Designing a minibinder against an archaeal HIT family protein

The target was an archaeal member of the HIT (histidine triad) protein family.

Target sequence: MKECVFCKIADKKLQASIVYEDKDFIAILDGNPNTEGQTLVLTKKHYSSYVFNLPEEVYTRLLLVSKKVAKILEKGLKVKRVAMVFEGQGVDHIHTKLYPMHKINDKKFGELSGGVYFEKYPGYITTLVGHPIDQKNKDKILKKILKNNDLK

Starting binder, 68 residues: NEELVEKFIKSFRKYFEKNTGGKKLNTDDAVELFKEHIKLLKEKYGITYTEEELEKILDRVLLEFVRI

Predicted starting complex, target first:
């Protein structure tokens, strides 16, 4: 908390470029964007960064505010879509990451060939496609998931 | 003092590049690297910082070198 830069931004102790603010949430431009208008939606109260451990009420409200902020970005930047990510491995204060999708082509060009596969988290996630997996290995993974949750 | 903070950050950028290859860190690792560099500067050059200076420096480090 004392070391949390997002808490300090919420308390106005650090400056930020504010896209949206209400009583419990603040949305700011990312200081290290990979695309124009990349935005963070933060809770003002400190919650840990794993979105699925949030109290249900906070989780629901964060999603709704993130949608509202995404609509602000759509209109302001004249983009038709915004991608939404929760990752949270860097800063341990819950935040939504919003990525405006600029100049989308109607044709399906530009997908990179070649697959990626991570046996362990490499420090980031990607939406690049992986390699085909056969049914036998899919069945093994499915059984593991269901068995460990007592699902049948 | 702002001048002392800026000197640290300039020095820390080099230290960061050398130790991480430019790869941003999580908060805990960035704090540890910051502490290492503080210790290095004290041991090698006798440079120390006030608590206010350390807080400003740490804020700058966490904003610049932590992966979000």
């Amino acid at each position: 908390m004392k070391e949390c830069v997002f808490c300090k931004i919420a308390d106005k102790k650090l400056q930020a470029s504010i896209v949206y603010e209400d009583k419990d949430f603040i949305a700011i431009l990312d200081g290290n964007p990979n695309t124009e208008g990349q935005t963070l939606v933060l809770t003002k109260k400190h919650y840990s960064s794993y979105v699925f451990n949030l109290p249900e009420e906070v989780y629901t409200r964060l999603l709704l505010v993130s949608k509202k902020v995404a609509k602000i970005l759509e209109k302001g930047l004249k983009v038709k879509r915004v991608a939404m990510v929760f990752e949270g491995q860097g800063v341990d204060h819950i935040h939504t990451k919003l990525y405006p999708m600029h100049k989308i082509n109607d044709k399906k060009f530009g997908e990179l060939s070649g697959g990626v596969y991570f046996e362990k988290y490499p420090g980031y996630i990607t939406t690049l496609v992986g390699h085909p997996i056969d049914q036998k290995n899919k069945d093994k993974i499915l059984k593991k998931i269901l068995k460990n949750n007592d699902l049948k | 003092n702002e001048e002392l903070v800026e000197k640290f950050i300039k020095s820390f950028r080099k230290y960061f590049e050398k130790n991480t290859g430019g790869k941003k860190l999580n908060t805990d690792d960035a704090v540890e690297l910051f502490k290492e560099h503080i210790k290095l500067l004290k041991e090698k050059y006798g440079i120390t910082y006030t608590e206010e200076e350390l807080e400003k420096i740490l804020d700058r480090v966490l904003l610049e070198f932590v992966r979000i």

The site included the target's N-terminal segment, with Val5, Phe6 and Lys8 in a helix, along with strand residues Leu40, His95 and Lys97 and the loops carrying Asn32 and Glu87 through Val91. The binder faced it with its second and third helices, the loop preceding the second helix, and its C-terminal tail. All structures and binding outcomes here were predicted from modelled interfaces, not measured. In each round, changes were made to the current lead, the best design up to then, and the variant was compared with it.

Round 1. Per the model, p.Asn26Ser with p.Ile68Gln probably impaired recognition of the target. Binder Asn26 had rested against target Gly90, while the terminal Ile68 had nestled among target Phe6, Leu40 and His95, its backbone hydrogen-bonded to Lys97. The variant could not be placed reliably. A polar glutamine may have suited that largely hydrophobic pocket poorly, but the two changes were not separated.

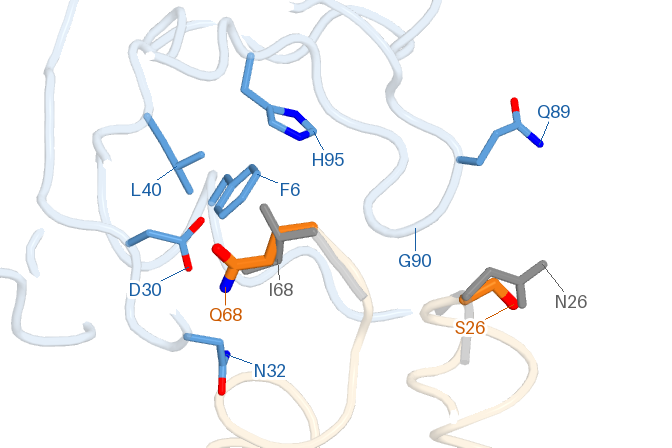
Binder changes p.Ile68Gln and p.Asn26Ser near target Phe6, Leu40, Gly90 and His95, with old side chains gray, new ones orange and target residues blue. These views use one predicted model apiece and draw its polar contacts as dashes; a bond that most other predictions lack is treated as absent in the text.

Round 2. The variant carrying p.Val31Ile, p.Glu51Gln, p.Glu55Pro and p.Leu63Pro was predicted to bind far less well than the current lead. Binder Glu55 had formed a salt bridge with target Lys8, and Leu63 had lain against target Val5; Val31 and Glu51 had made little contact. No dependable complex emerged. Proline lacks a backbone hydrogen-bond donor, so two of them plausibly disrupted the third helix.

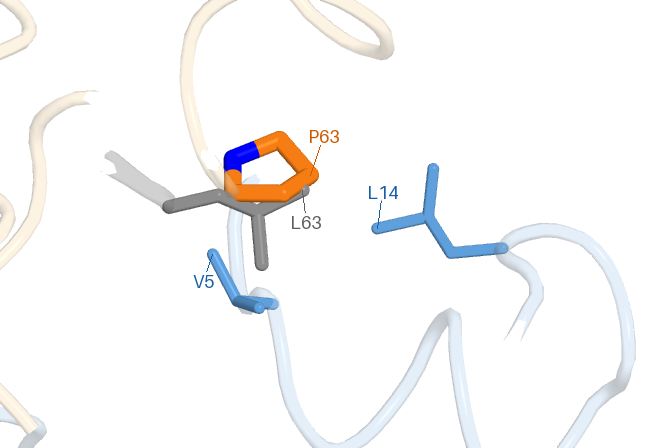
Binder p.Leu63Pro beside target Val5 and Leu14.

Round 3. The change p.Lys24Asn may have left the binder about as potent as the current lead. This loop position lost its hydrogen bond to target Asn32, while binder Arg67 gained a backbone hydrogen bond with target Val91. The lysine's bond thus seemed dispensable, or was offset. The change was not kept.

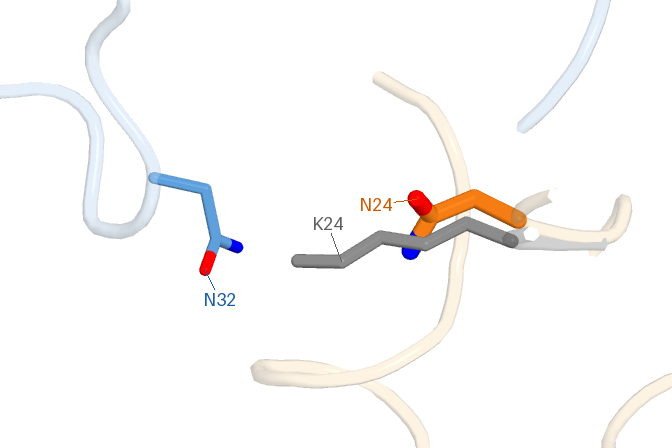
Binder p.Lys24Asn beside target Asn32.

Round 4. With p.Asp59Asn, p.Val66Ile, p.Arg67Pro and p.Ile68Val applied, predicted binding was reduced. Binder Asp59 had paired with target Lys8. In the tail, Val66 had touched target Gly90, Arg67 had formed a salt bridge with Glu87 and a hydrogen bond to the Gly123 backbone, and Ile68 had occupied the pocket. The variant's position was uncertain. Proline could not supply arginine's side-chain bonds, though any of the four changes might have contributed.

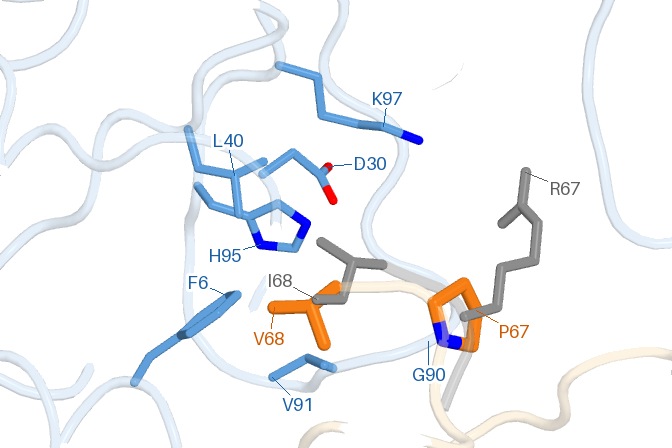
Binder p.Ile68Val and p.Arg67Pro, with the variant laid onto the earlier design's pose, near target Phe6, Leu40, His95 and Lys97.

Round 5. As a variant of the current lead, p.Leu63Ala was a weaker binder in the model. Binder Leu63, late in the third helix, had covered target Val5, and with alanine there the model settled on no convincing arrangement. Alanine favors helices, so lost hydrophobic contact was a likelier cause than a damaged fold.

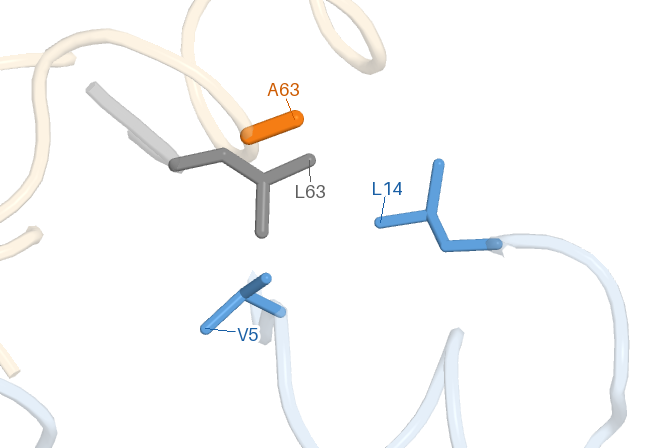
Binder p.Leu63Ala beside target Val5 and Leu14.

Round 6. In the p.Ile68Tyr variant, the predicted bond with the target was stronger, and this became the current lead. Like isoleucine, the tyrosine contacted target Phe6 and Leu40, but it also reached Val5 and Val91, and its backbone hydrogen bond moved from Lys97 to His95. The larger aromatic side chain probably filled the pocket more completely. Elsewhere, binder Leu62 gained contact with target Lys8 and Val31 with Glu3, while Leu63 left target Val5 and Val66 drew back from Gly90.

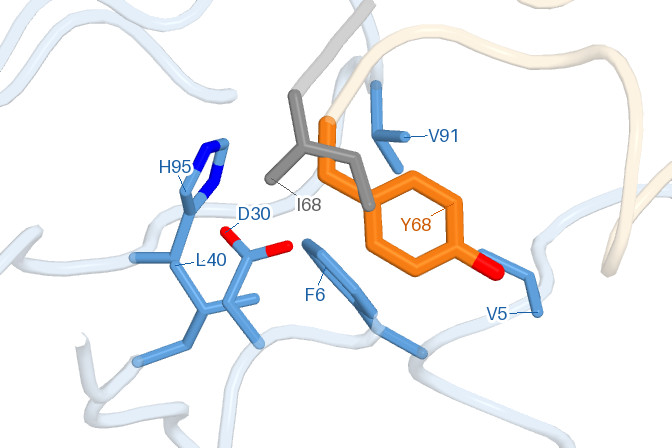
Binder p.Ile68Tyr among target Val5, Phe6, Leu40, Val91 and His95.

Round 7. According to the model, p.Glu55Leu with p.Arg67Val probably weakened recognition. Binder Glu55 only grazed target Lys2 in the current lead, and leucine made no lasting contact. Valine at 67 merely brushed target Gly90 and Val91, giving up the Glu87 salt bridge and Gly123 hydrogen bond. Those losses were the likelier explanation, suggesting that arginine was useful despite the nearby positive charge of target Lys97.

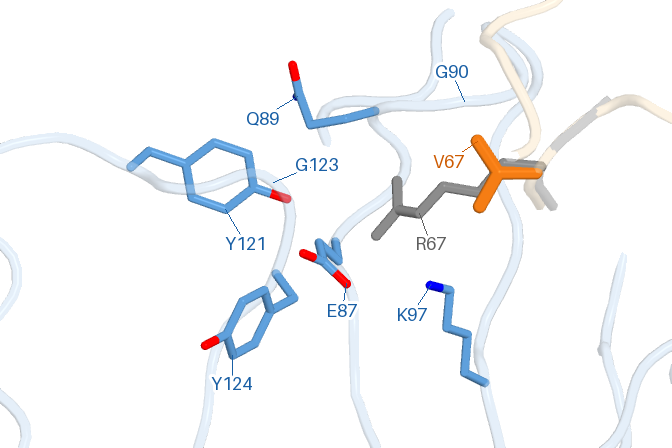
Binder p.Arg67Val near target Glu87, Gly90, Lys97 and Gly123.

Round 8. A binder carrying p.Thr27Ser, p.Thr48Lys, p.Tyr49Phe and p.Tyr68Ile fell far short of the current lead in predicted binding. Binder Thr27, at the start of the second helix, had touched target Glu3 and hydrogen-bonded with the Gly90 backbone; loop residues 48 and 49 had no persistent target contact. No trustworthy placement was found. Restoring isoleucine presumably gave back the gain of round 6, and the other changes may have added to the loss.

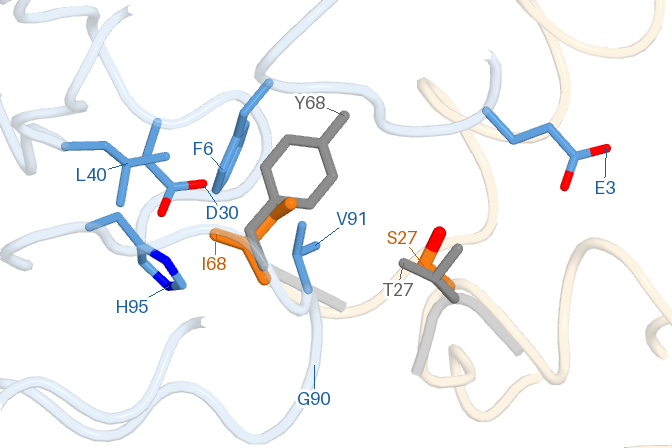
Binder p.Tyr68Ile and p.Thr27Ser near target Glu3, Phe6, Leu40 and Gly90.

Round 9. Together, p.Lys24Ser and p.Asp59Gln may have made the binder far less potent, by the model's estimate. Binder Lys24 had both touched and hydrogen-bonded to target Asn32, while Asp59 had paired with target Lys8 and leaned on Leu14. The variant had no well-defined binding position. Serine may have been too short to reach Asn32, or the longer, neutral glutamine may have fitted poorly beside Lys8.

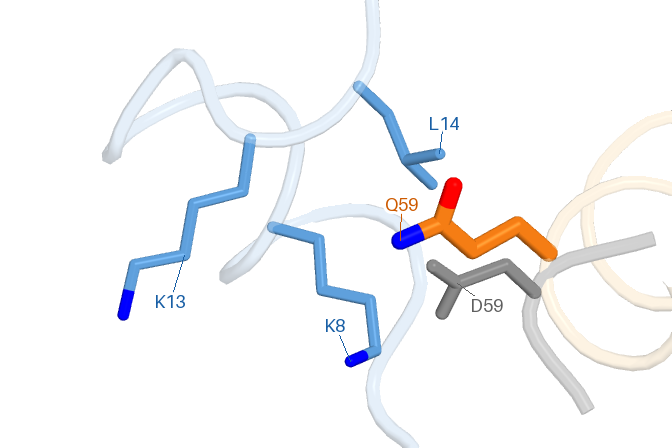
Binder p.Asp59Gln near target Lys8, Lys13 and Leu14.

Round 10. With p.Lys24Phe, p.Glu51Asp, p.Glu55Pro and p.Leu62Ala in place, binding was presumably reduced, as modelled. Binder Phe24 still lay against target Asn32, without the hydrogen bond. The shorter Asp51 lost a salt bridge to target Lys2, and Pro55 made no lasting contact. Where binder Leu62 had spanned target Glu3, Val5 and Lys8, alanine reached only Val5. Thinner packing and a proline within the helix could have outweighed the contacts gained by binder Asp59 and Leu63.

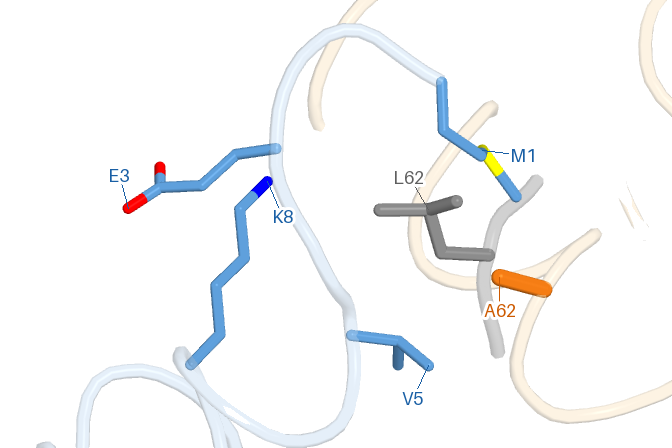
Binder p.Leu62Ala near target Met1, Glu3, Val5 and Lys8.

Round 11. The combination of p.Val31Ala, p.Val66Leu, p.Arg67Gln and p.Tyr68Lys was a far weaker predicted binder than the current lead. Binder Val31 had contacted target Glu3, and Val66 had only skimmed Gly90 and Val91. The complex could not be modelled with confidence. Glutamine could not form Arg67's salt bridge to target Glu87, and lysine in place of Tyr68 would have brought a positive charge to a hydrophobic pocket near target Lys97, both plausible costs.

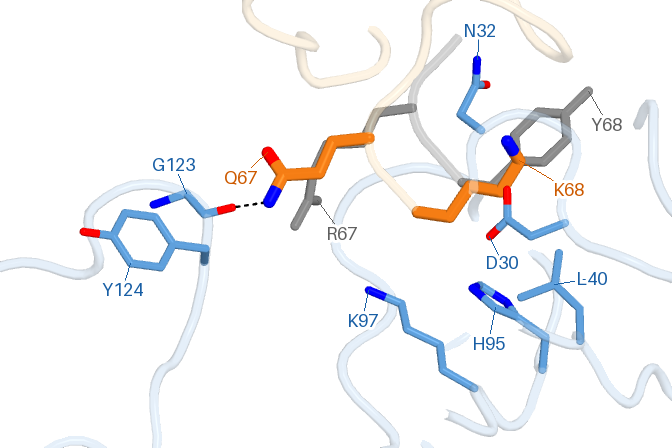
Binder p.Tyr68Lys and p.Arg67Gln near target Leu40, His95, Lys97 and Gly123.

Round 12. In the variant with p.Leu58Phe, p.Asp59Pro, p.Arg67Asn and p.Tyr68Ala, the computed bond with the target was far weaker. Binder Leu58 had been only lightly engaged, but the other changes removed the charged partners of target Lys8 and Glu87 and the ring that filled the pocket. A proline also entered the third helix. With no reliable structure for the variant, these likely costs could not be told apart.

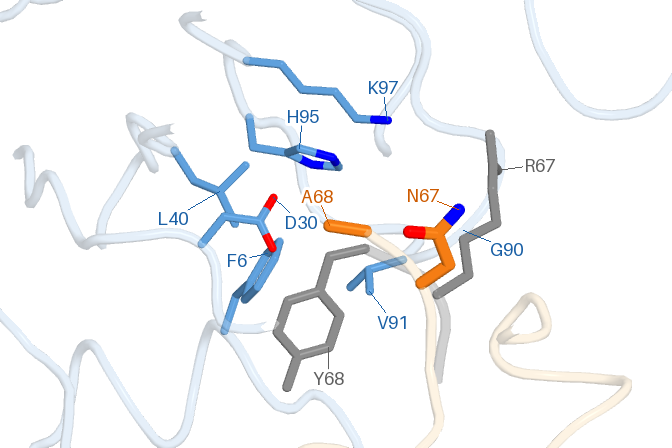
Binder p.Tyr68Ala and p.Arg67Asn near target Phe6, Leu40, His95 and Lys97.

Round 13. Per the model, p.Glu17Lys, p.Lys24Phe, p.Thr27Asn and p.Asp59Asn together probably enhanced recognition, and all were carried into the current lead. Binder Asn27 kept threonine's backbone-to-backbone bond with target Gly90, hydrogen-bonded to the backbones of Glu3 and Val5, and touched Val91. Its amide seemed well suited to linking these two parts of the site. Binder Asn59 replaced the salt bridge to target Lys8 with a hydrogen bond, Phe24 rested on target Asn32, and position 17, in the first helix, stayed out of contact. Binder Tyr68 lost its contact with Val91. Asn27 offered the clearest explanation, but was never tested alone.

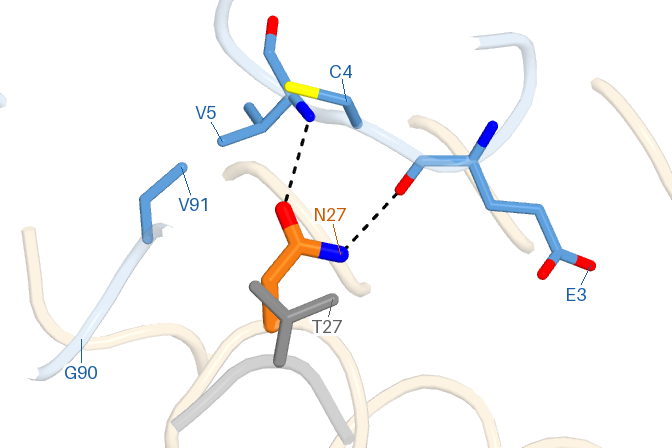
Binder p.Thr27Asn near target Glu3, Cys4, Val5, Gly90 and Val91.

Round 14. The binder carrying p.Leu63Phe underperformed the current lead in predicted binding. Leucine had sat against target Leu14, whereas phenylalanine only brushed Leu14 and Gln15. The backbone hydrogen bond of binder Tyr68 also shifted from target His95 to Lys97. The rigid ring may have fitted this spot poorly, so that extra bulk brought no extra contact.

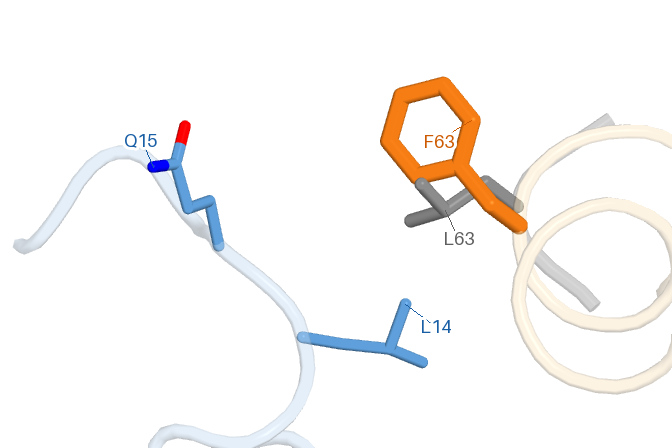
Binder p.Leu63Phe beside target Leu14 and Gln15.

Round 15. The pair p.Asn26Pro and p.Leu63Thr may have made the binder more potent in the model, and this variant became the current lead. Binder Pro26 lay against target Gly90 as asparagine had, while Thr63 had only slight contact with target Leu14. The gains appeared elsewhere: binder Glu55 and Leu58 met target Met1, and Asn59 hydrogen-bonded to the Lys13 backbone. Proline may have steadied the loop just before the second helix, or threonine may have let the third helix settle differently; the contacts at the changed positions did not explain the result.

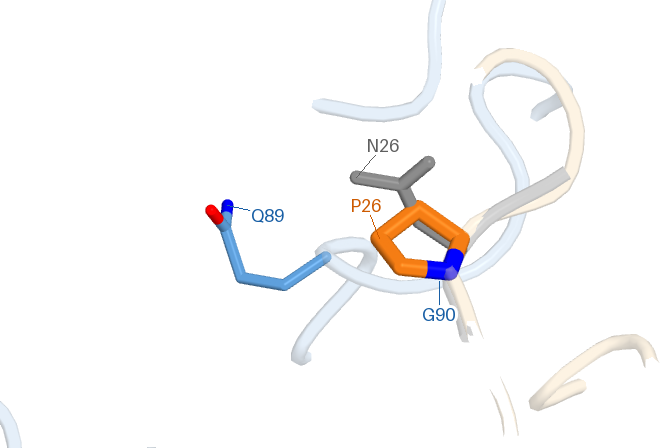
Binder p.Asn26Pro beside target Gln89 and Gly90.

Round 16. With p.Phe24Lys, p.Glu55Lys, p.Leu58Val and p.Tyr68Leu applied, expected binding was greatly reduced. Binder Lys24 scarcely reached target Asn32. Lys55 lost glutamate's contact with target Met1 and its salt bridge to Lys8, which it would tend to repel. Val58 kept target Glu3 but lost Met1 and Lys8. Leu68 still touched target Val5, Phe6 and Leu40, but lacked the backbone bond to Lys97. Salt bridges from binder Lys35 to target Glu3 and from Arg67 to Glu87 also disappeared, suggesting a broad loosening.

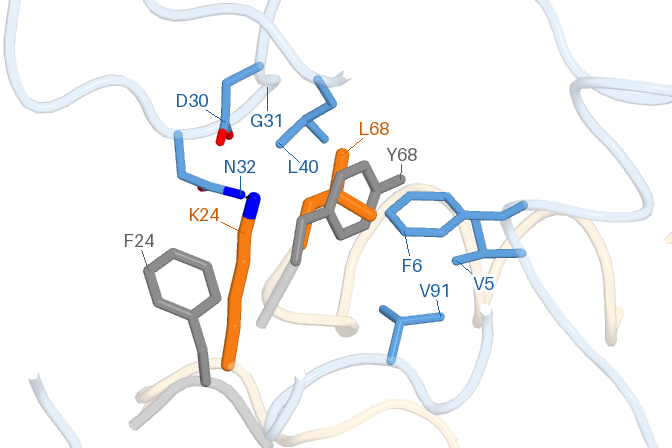
Binder p.Tyr68Leu and p.Phe24Lys near target Val5, Phe6, Asn32 and Leu40.

Round 17. As a variant of the current lead, the design with p.Glu55Thr, p.Leu58Phe, p.Leu62Ile and p.Arg67Gln was a far weaker predicted binder. Binder Ile62 kept target Val5 and Lys8 and added Leu14. However, Thr55 had no lasting contact, Phe58 lost target Met1, and Gln67 only grazed the target, without arginine's bonds to Glu87 and Gly123. Losing salt bridges on both the helix and the tail probably outweighed the added packing.

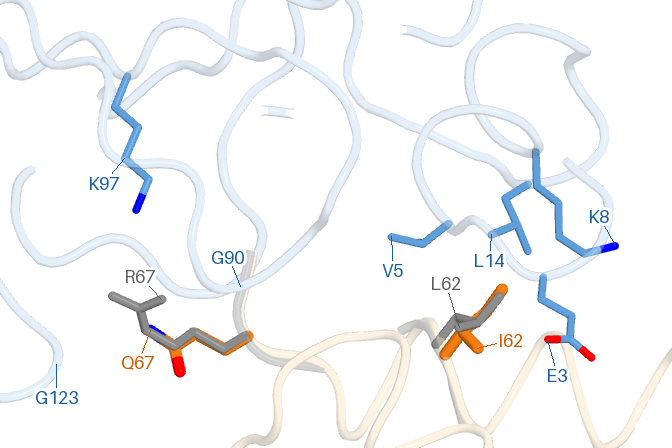
Binder p.Arg67Gln and p.Leu62Ile near target Val5, Lys8, Leu14, Lys97 and Gly123.

Round 18. In the variant with p.Glu55Tyr and p.Thr63Tyr, the modelled bond with the target was far weaker. Binder Tyr63 made fuller contact with target Leu14 than threonine had, but Tyr55 only skimmed Lys8 and Lys13, losing the salt bridge and the Met1 contact. Binder Leu58 also came away from target Met1, Glu3 and Lys8. One or both rings may have displaced the third helix.

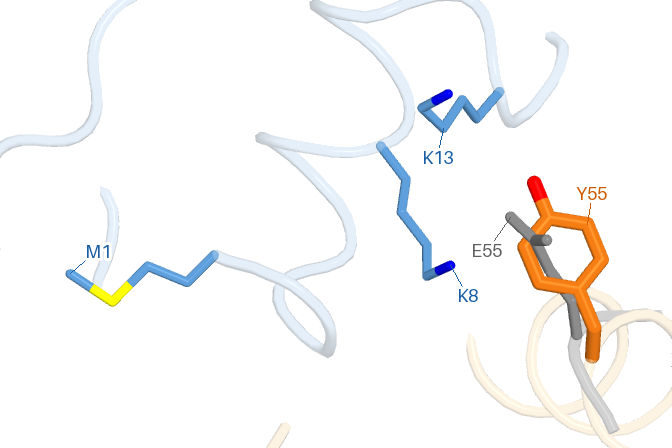
Binder p.Glu55Tyr near target Met1, Lys8 and Lys13.

The best design overall came from round 15 and carried p.Glu17Lys, p.Lys24Phe, p.Asn26Pro, p.Thr27Asn, p.Asp59Asn, p.Leu63Thr and p.Ile68Tyr. It was predicted to bind far better than the starting binder, with a confidently modelled interface.

Final sequence: NEELVEKFIKSFRKYFKKNTGGKFLPNDDAVELFKEHIKLLKEKYGITYTEEELEKILNRVLTEFVRY

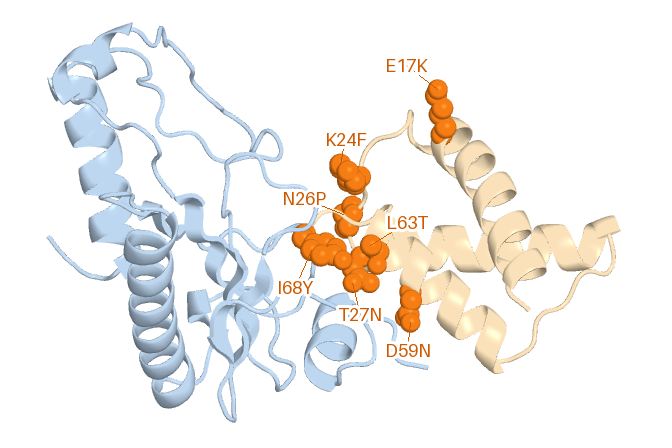
The whole final complex, with the target pale blue, the binder pale orange and side chains that differ from the start as orange spheres.

The predictions favored an interface held in three places. In the binder's tail, they favored a large aromatic residue at 68 against target Val5, Phe6 and Leu40, with tyrosine the only gain traced to a single change. Beside it, they favored arginine at 67, reaching target Glu87 and the Gly123 backbone.

Around the start of the second helix, the favored set was Phe24 against target Asn32, Pro26 against Gly90 and an amide at 27 bonding to the target backbone, though these arrived alongside other changes. Farther along that helix, binder Val31 and Lys35 met target Glu3.

On the third helix, the predictions favored an acid at 55 and a hydrogen-bond acceptor at 59 for target Lys8, leucines at 54, 58 and 62 along the target's N-terminal segment, and a moderately sized leucine or threonine at 63. They disfavored prolines within that helix, alanine or aromatic rings at 63, replacing Glu55 or Arg67, and small or polar residues at 68. Apart from alanine and phenylalanine at 63, those warnings rested on combined changes and were correspondingly less certain.